A binder for this site on HERV-H LTR-associating protein 2, from Percomorphaceae, had to solve a problem of mixed chemistry. The surface, made of β-strands and their neighbouring loops, sets aliphatic and aromatic side chains among histidines, small polar groups and charges of both signs. Covering the nonpolar parts of such a surface risks taking water away from the polar ones, which then need suitable partners.

The target sequence was: MESCILPCYFQTGGVVVLHWHAVQGNIPVHIFYNNQDQLKDQSERFRNRTSLFKDQIPKGNASLLLKGVKLQDEGRYKCYISNKTWEESFINLKVDAPVRKVDMQQLEDRITCSSQGVYPEPTLTWTTEPPSNETLQNRTSVQRPEQQLYSISSSLDPDPGLDYSCTVSTARSNRTATWFRPSRCF

The starting design, a helical minibinder of 63 residues, was: MDETEILERILYTLQTAAEPNLILATETGSSEAWSAFYEFSDRAHVVKDRLRERKRREEAARQ

No experiment stands behind what follows: both the structures and the binding outcomes are computed predictions. Each step made a substitution in the working design, the best design up to that point, and was compared with it.

## Step 1: Q15N

The binder's Q15 lay in helix 1. Its contacts were unknown, because the starting design could not be placed reliably on the target. With Q15N, the binder was predicted to bind more strongly, and it became the working design.

A defined complex now emerged, with N15 resting against the target's loop residue W86. Asparagine keeps the amide of glutamine on a chain shorter by one methylene, which may have let the helix settle beside the indole ring.

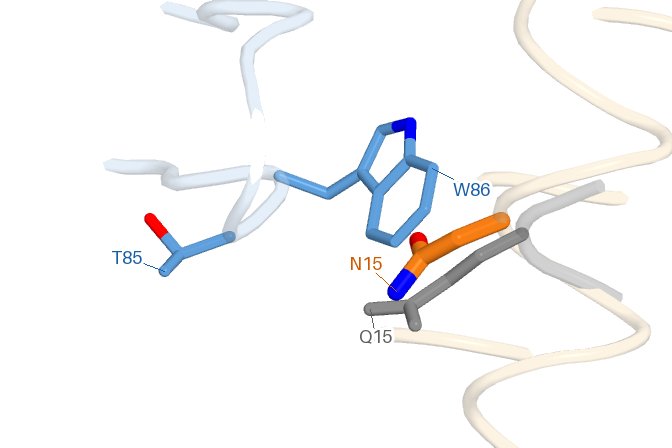
Q15N beside target residues T85 and W86, with the old side chain in gray, the new one in orange and the target's residues in blue. The close-ups each come from a single predicted structure, whose polar contacts are dashed; only those that persist from model to model count as bonds in the text.

## Step 2: R9E

R9, also in binder helix 1, had no lasting contact with the target. R9E was predicted to improve binding by a large margin, and it was carried forward.

E9 made no lasting contact either, and a backbone hydrogen bond from the binder's E27 to target K40 disappeared. The contacts do not explain the gain, though the charge reversal may have acted through the stability of the helix or longer-range electrostatics.

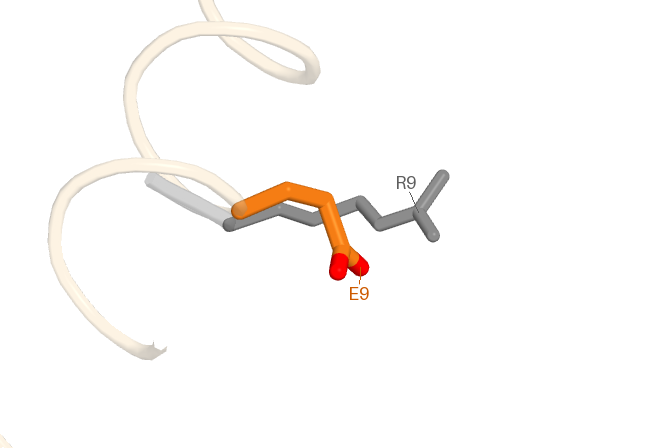
R9E, with no target residue near enough to be drawn.

## Step 3: E19Y

E19, in binder helix 1, hydrogen-bonded to the target's S82 and W86 and lay against S82. The E19Y variant was expected to show much weaker binding than the working design, and it was set aside.

No reliable complex was obtained. A carboxylate is well suited to accepting hydrogen bonds from a serine hydroxyl and an indole NH, and a bulky, neutral phenol presumably could not reproduce that arrangement.

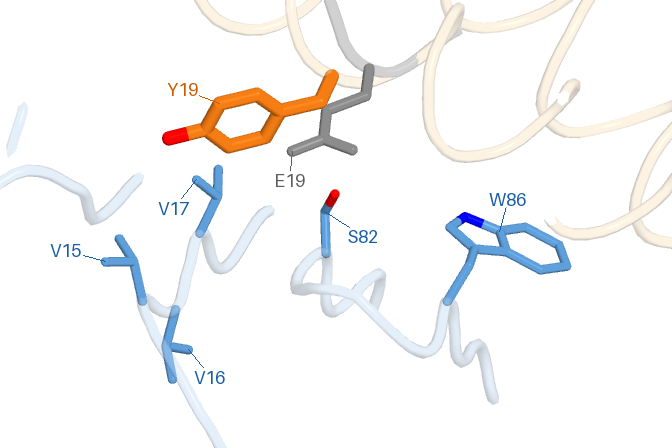
E19Y among target residues V15, V16, V17, S82 and W86.

## Step 4: E19K

E19K replaced the same glutamate, the partner of target S82 and W86, with an oppositely charged residue. The substitution sharply reduced predicted affinity for the target, so E19 stayed.

The variant's position on the target was uncertain. Lysine is long and flexible, like glutamate, but its ammonium group only donates hydrogen bonds, whereas this spot appeared to need an acceptor.

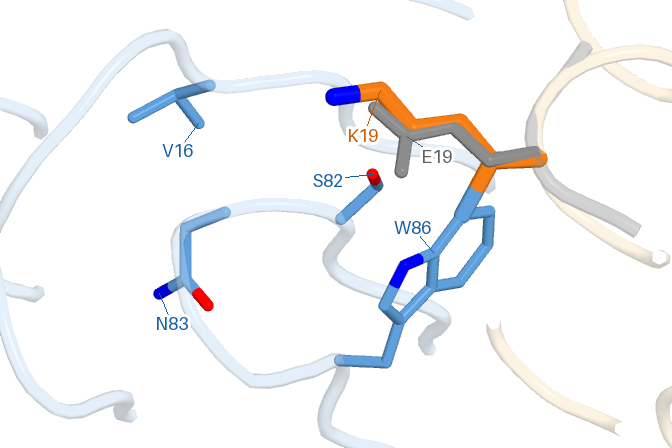
E19K near target residues V16, S82, N83 and W86.

## Step 5: W34K

W34, in binder helix 2, lay against the target's H19, I31 and D41 and hydrogen-bonded to D41. The W34K form was modelled as gripping the target far less tightly, and it was dropped.

It had no dependable docked arrangement. Lysine could in principle pair with D41, but its narrow chain probably could not replace the broad ring that covered H19 and I31.

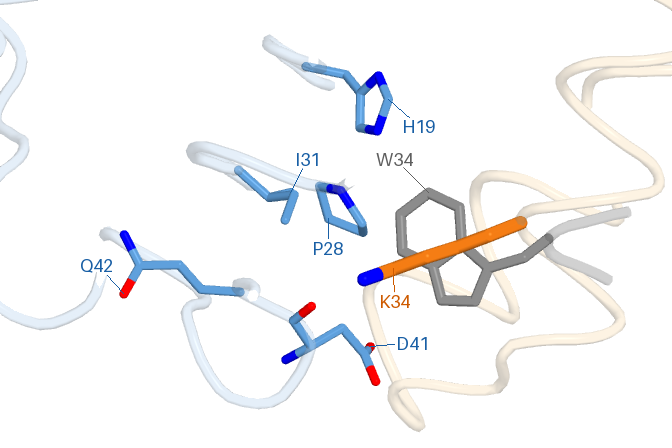
W34K, overlaid on the earlier design's pose, with target residues H19, P28, I31, D41 and Q42.

## Step 6: E19D

E19D shortened the binder side chain that hydrogen-bonded to target S82 and W86, while keeping its charge. When introduced into the working design, it severely impaired computed binding and was not retained.

The complex was again poorly defined. Negative charge alone was thus insufficient, and the likely explanation is that the carboxylate needed the full length of glutamate to reach its partners.

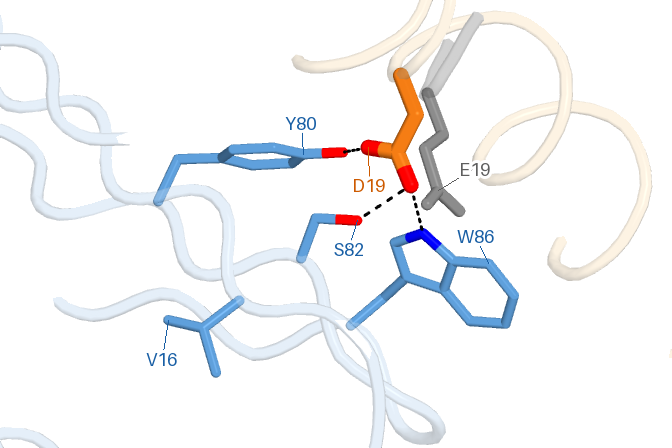
E19D with target residues V16, Y80, S82 and W86.

## Step 7: E27H

The binder's E27, in helix 1, lay against the target's loop residue Y33 and hydrogen-bonded to it. With E27H, the binder was predicted to bind much more weakly than the working design, which therefore kept E27.

No trustworthy placement was found. A tyrosine hydroxyl is a good donor to a carboxylate, and the shorter, largely neutral histidine may have been unable to meet it in the same way.

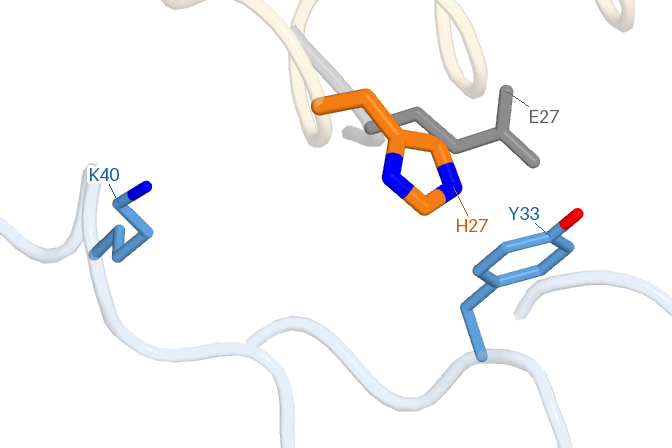
E27H next to target residues Y33 and K40.

## Step 8: E19L

E19L put a nonpolar side chain of similar size in place of the glutamate bonded to target S82 and W86. It was predicted to impair binding greatly, and it was rejected.

The binder could not be positioned with any certainty, and leucine has no side-chain group that can hydrogen-bond. Taken with the tyrosine, lysine and aspartate variants, this suggested that position 19 required both the accepting chemistry and the reach of glutamate.

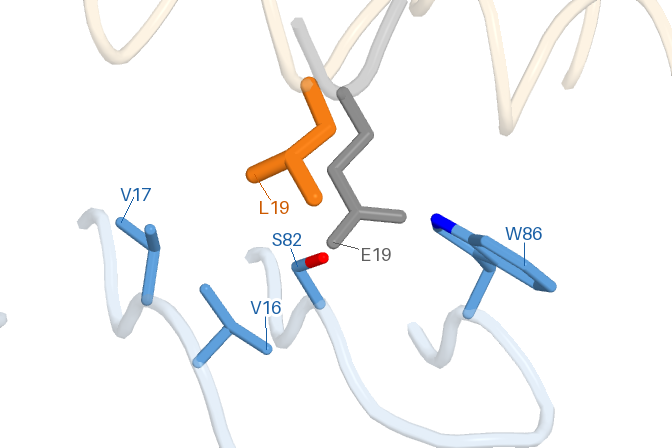
E19L among target residues V16, V17, S82 and W86.

## Step 9: S41M

S41, in binder helix 2, only grazed the target's K78 and Y80. The S41M variant was expected to show far weaker binding than the working design, and the serine remained.

The modelling gave no settled complex. A light contact need not mean spare room, and methionine may have been too large for the gap between the helix and the target's strand.

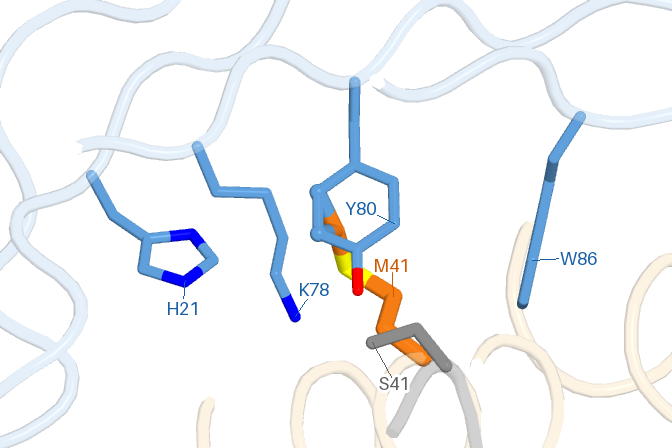
S41M with target residues H21, K78, Y80 and W86.

## Step 10: N15H

The binder's N15 rested against target W86. The N15H substitution greatly reduced predicted affinity, and it was not adopted.

H15 still lay against W86, and the binder's S41 even gained a hydrogen bond to target K78, so the contacts do not account for the loss. The larger ring may simply have fitted less well than the compact amide.

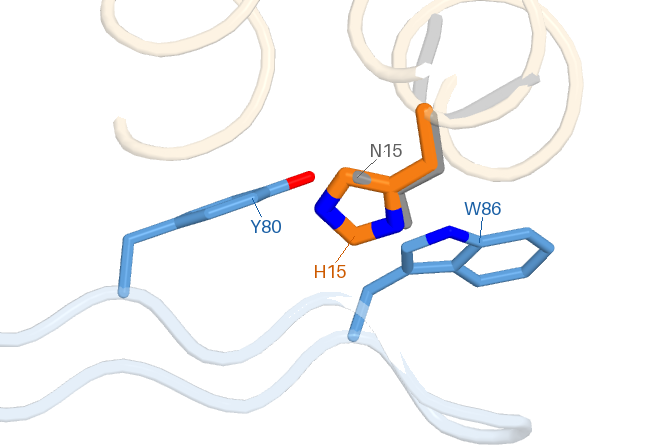
N15H beside target residues Y80 and W86.

## Step 11: T26H

T26, in binder helix 1, nestled against the target's I31, Y33 and Q38 and made a backbone hydrogen bond to K40. The T26H form was computed to grip the target much less tightly, and it was discarded.

Its placement on the target was unreliable. A wide, polar imidazole probably fitted badly in a partly nonpolar niche that had held a small, branched side chain.

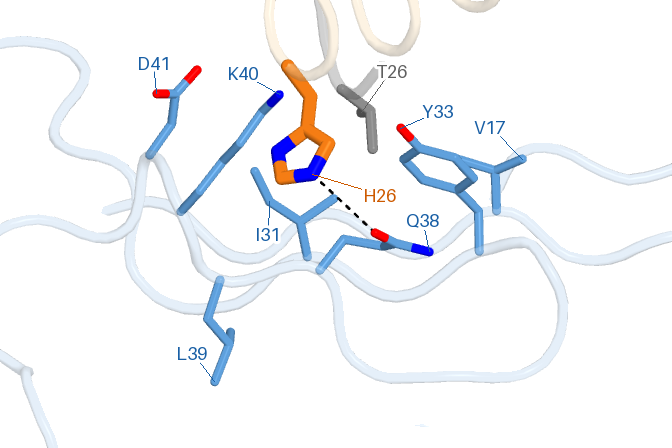
T26H surrounded by target residues V17, I31, Y33, Q38, K40 and D41.

## Step 12: A25R

A25, in binder helix 1, made only glancing contact with target D41. When introduced into the working design, A25R strongly impaired predicted binding, so the alanine was kept.

A salt bridge to D41 was conceivable, but no credible complex formed. The cause is unclear, although so large a side chain might have disturbed the binder's own packing.

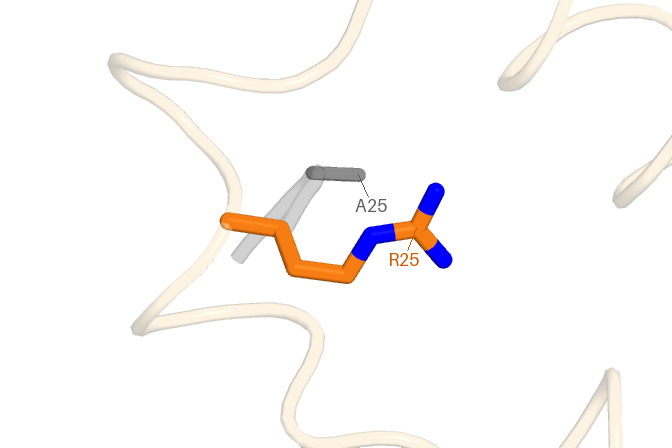
A25R, overlaid on the earlier design's pose, with no target residue near enough to be drawn.

## Step 13: N15Q

N15Q restored the original glutamine where the binder's N15 lay against target W86, this time with E9 present. This binder was predicted to bind far more weakly than the working design, and N15 stayed.

The well-defined complex was lost, so R9E had not made the asparagine dispensable. Glutamine and histidine are both larger than asparagine, which points to limited space beside W86.

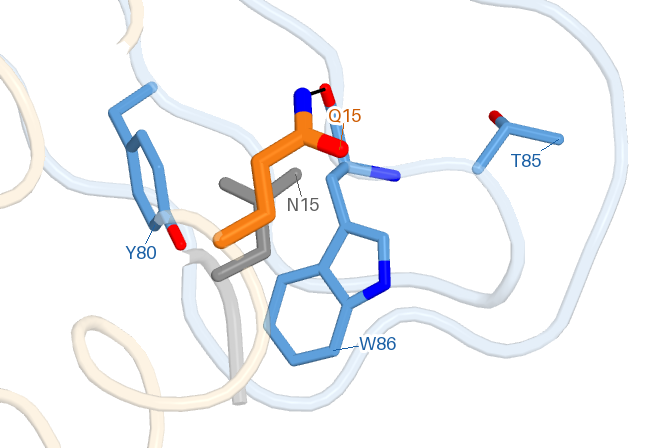
N15Q near target residues Y80, T85 and W86.

## Step 14: T26I

T26I altered the binder threonine that lay against target I31, Y33 and Q38 and bonded through the backbone to K40. It was predicted to improve binding, and the variant became the working design.

I26 preserved all these interactions and also reached target V17. Isoleucine retains threonine's β-branching but exchanges the hydroxyl for an ethyl group. It plausibly filled the niche more completely, with a shape and nonpolar character that histidine lacked.

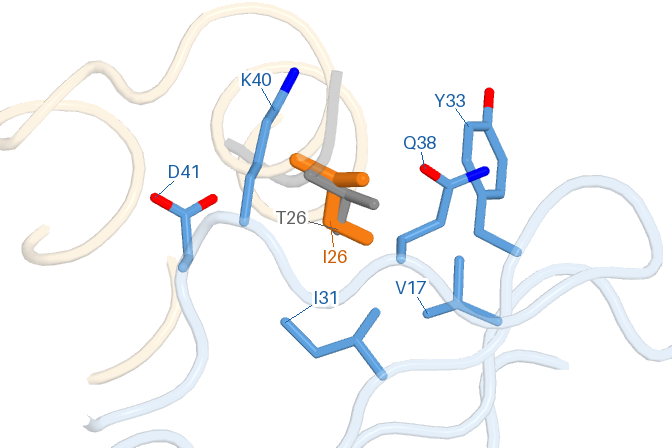
T26I surrounded by target residues V17, I31, Y33, Q38, K40 and D41.

## Step 15: H45K

H45, in binder helix 2, hydrogen-bonded to the target's E88 and lay against E88 and F90. The H45K variant was expected to show much weaker binding than the working design, and it was set aside.

K45 still touched E88 and F90, but the hydrogen bond was gone and its positive charge lay close to target R76. The lost bond and the repulsion together probably outweighed any attraction to E88.

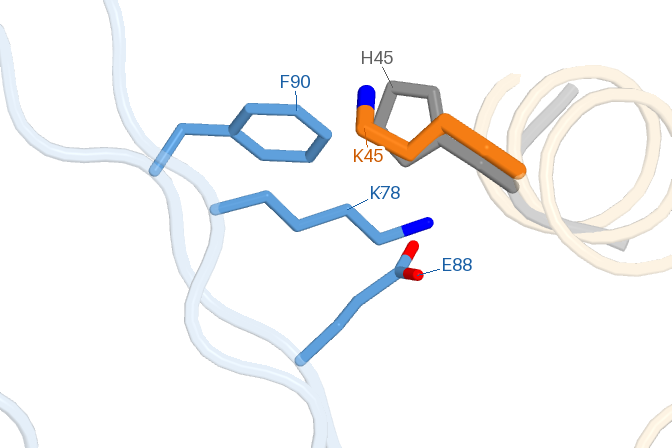
H45K with target residues K78, E88 and F90.

## Step 16: Y12W

The binder's Y12, in helix 1, rested against target W86. The Y12W substitution was roughly neutral with respect to predicted affinity, and the working design kept its tyrosine.

W12 lay against W86 as well. Either aromatic ring seemed adequate, and the larger one found no further partner.

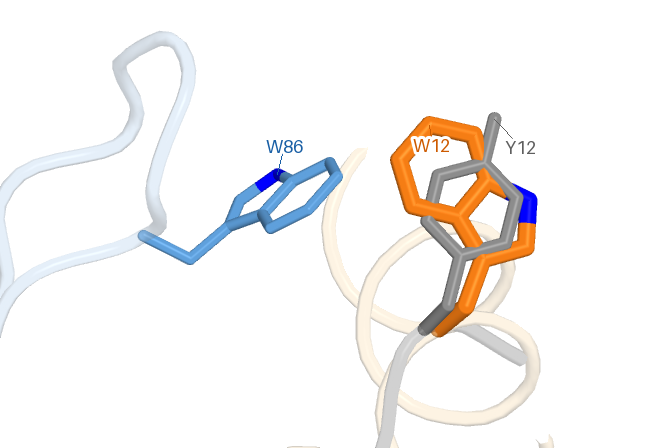
Y12W beside target residue W86.

## What the target asked of a binder

The best design overall came from step 14. It carried R9E+Q15N+T26I and was predicted to bind far more strongly than the starting design, through a confidently modelled interface.

Its sequence was: MDETEILEEILYTLNTAAEPNLILAIETGSSEAWSAFYEFSDRAHVVKDRLRERKRREEAARQ

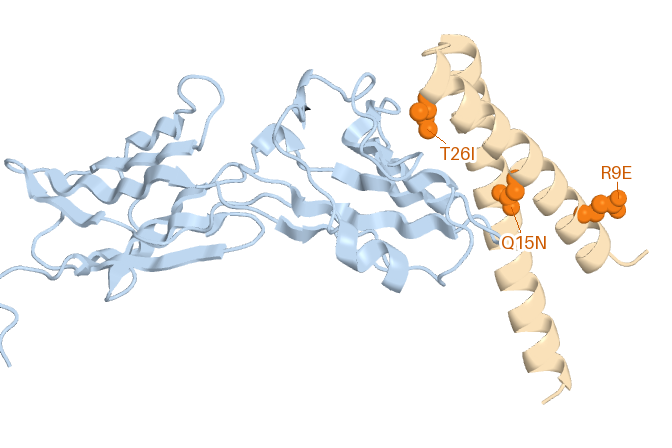
The whole final complex, with the target in pale blue, the binder in pale orange and the side chains that differ from the start as orange spheres.

Along helix 1, the predictions favored surrounding target W86 with an aromatic residue at binder position 12 and a compact asparagine at 15. They called for glutamate at 19, bonded to target S82 and W86, and at 27, bonded to target Y33. Position 26 did best with a branched, nonpolar side chain reaching target V17 and I31. Away from the interface, glutamate was preferred to arginine at 9, for reasons that remained unclear.

Along helix 2, the predictions favored tryptophan at 34, over target H19 and I31, and histidine at 45, against target E88 and F90. The binder's T16, L22, I23, F37, Y38 and K48 also made contact, but they were never varied, so their importance was untested.

The predictions argued against large side chains at binder positions 25 and 41, against histidine at 15, 26 or 27, and against lysine at 34 or at 45, where it approached target R76. Even the removal of one methylene at 19, or the addition of one at 15, was costly in the models, suggesting that side-chain length mattered here as much as chemical type.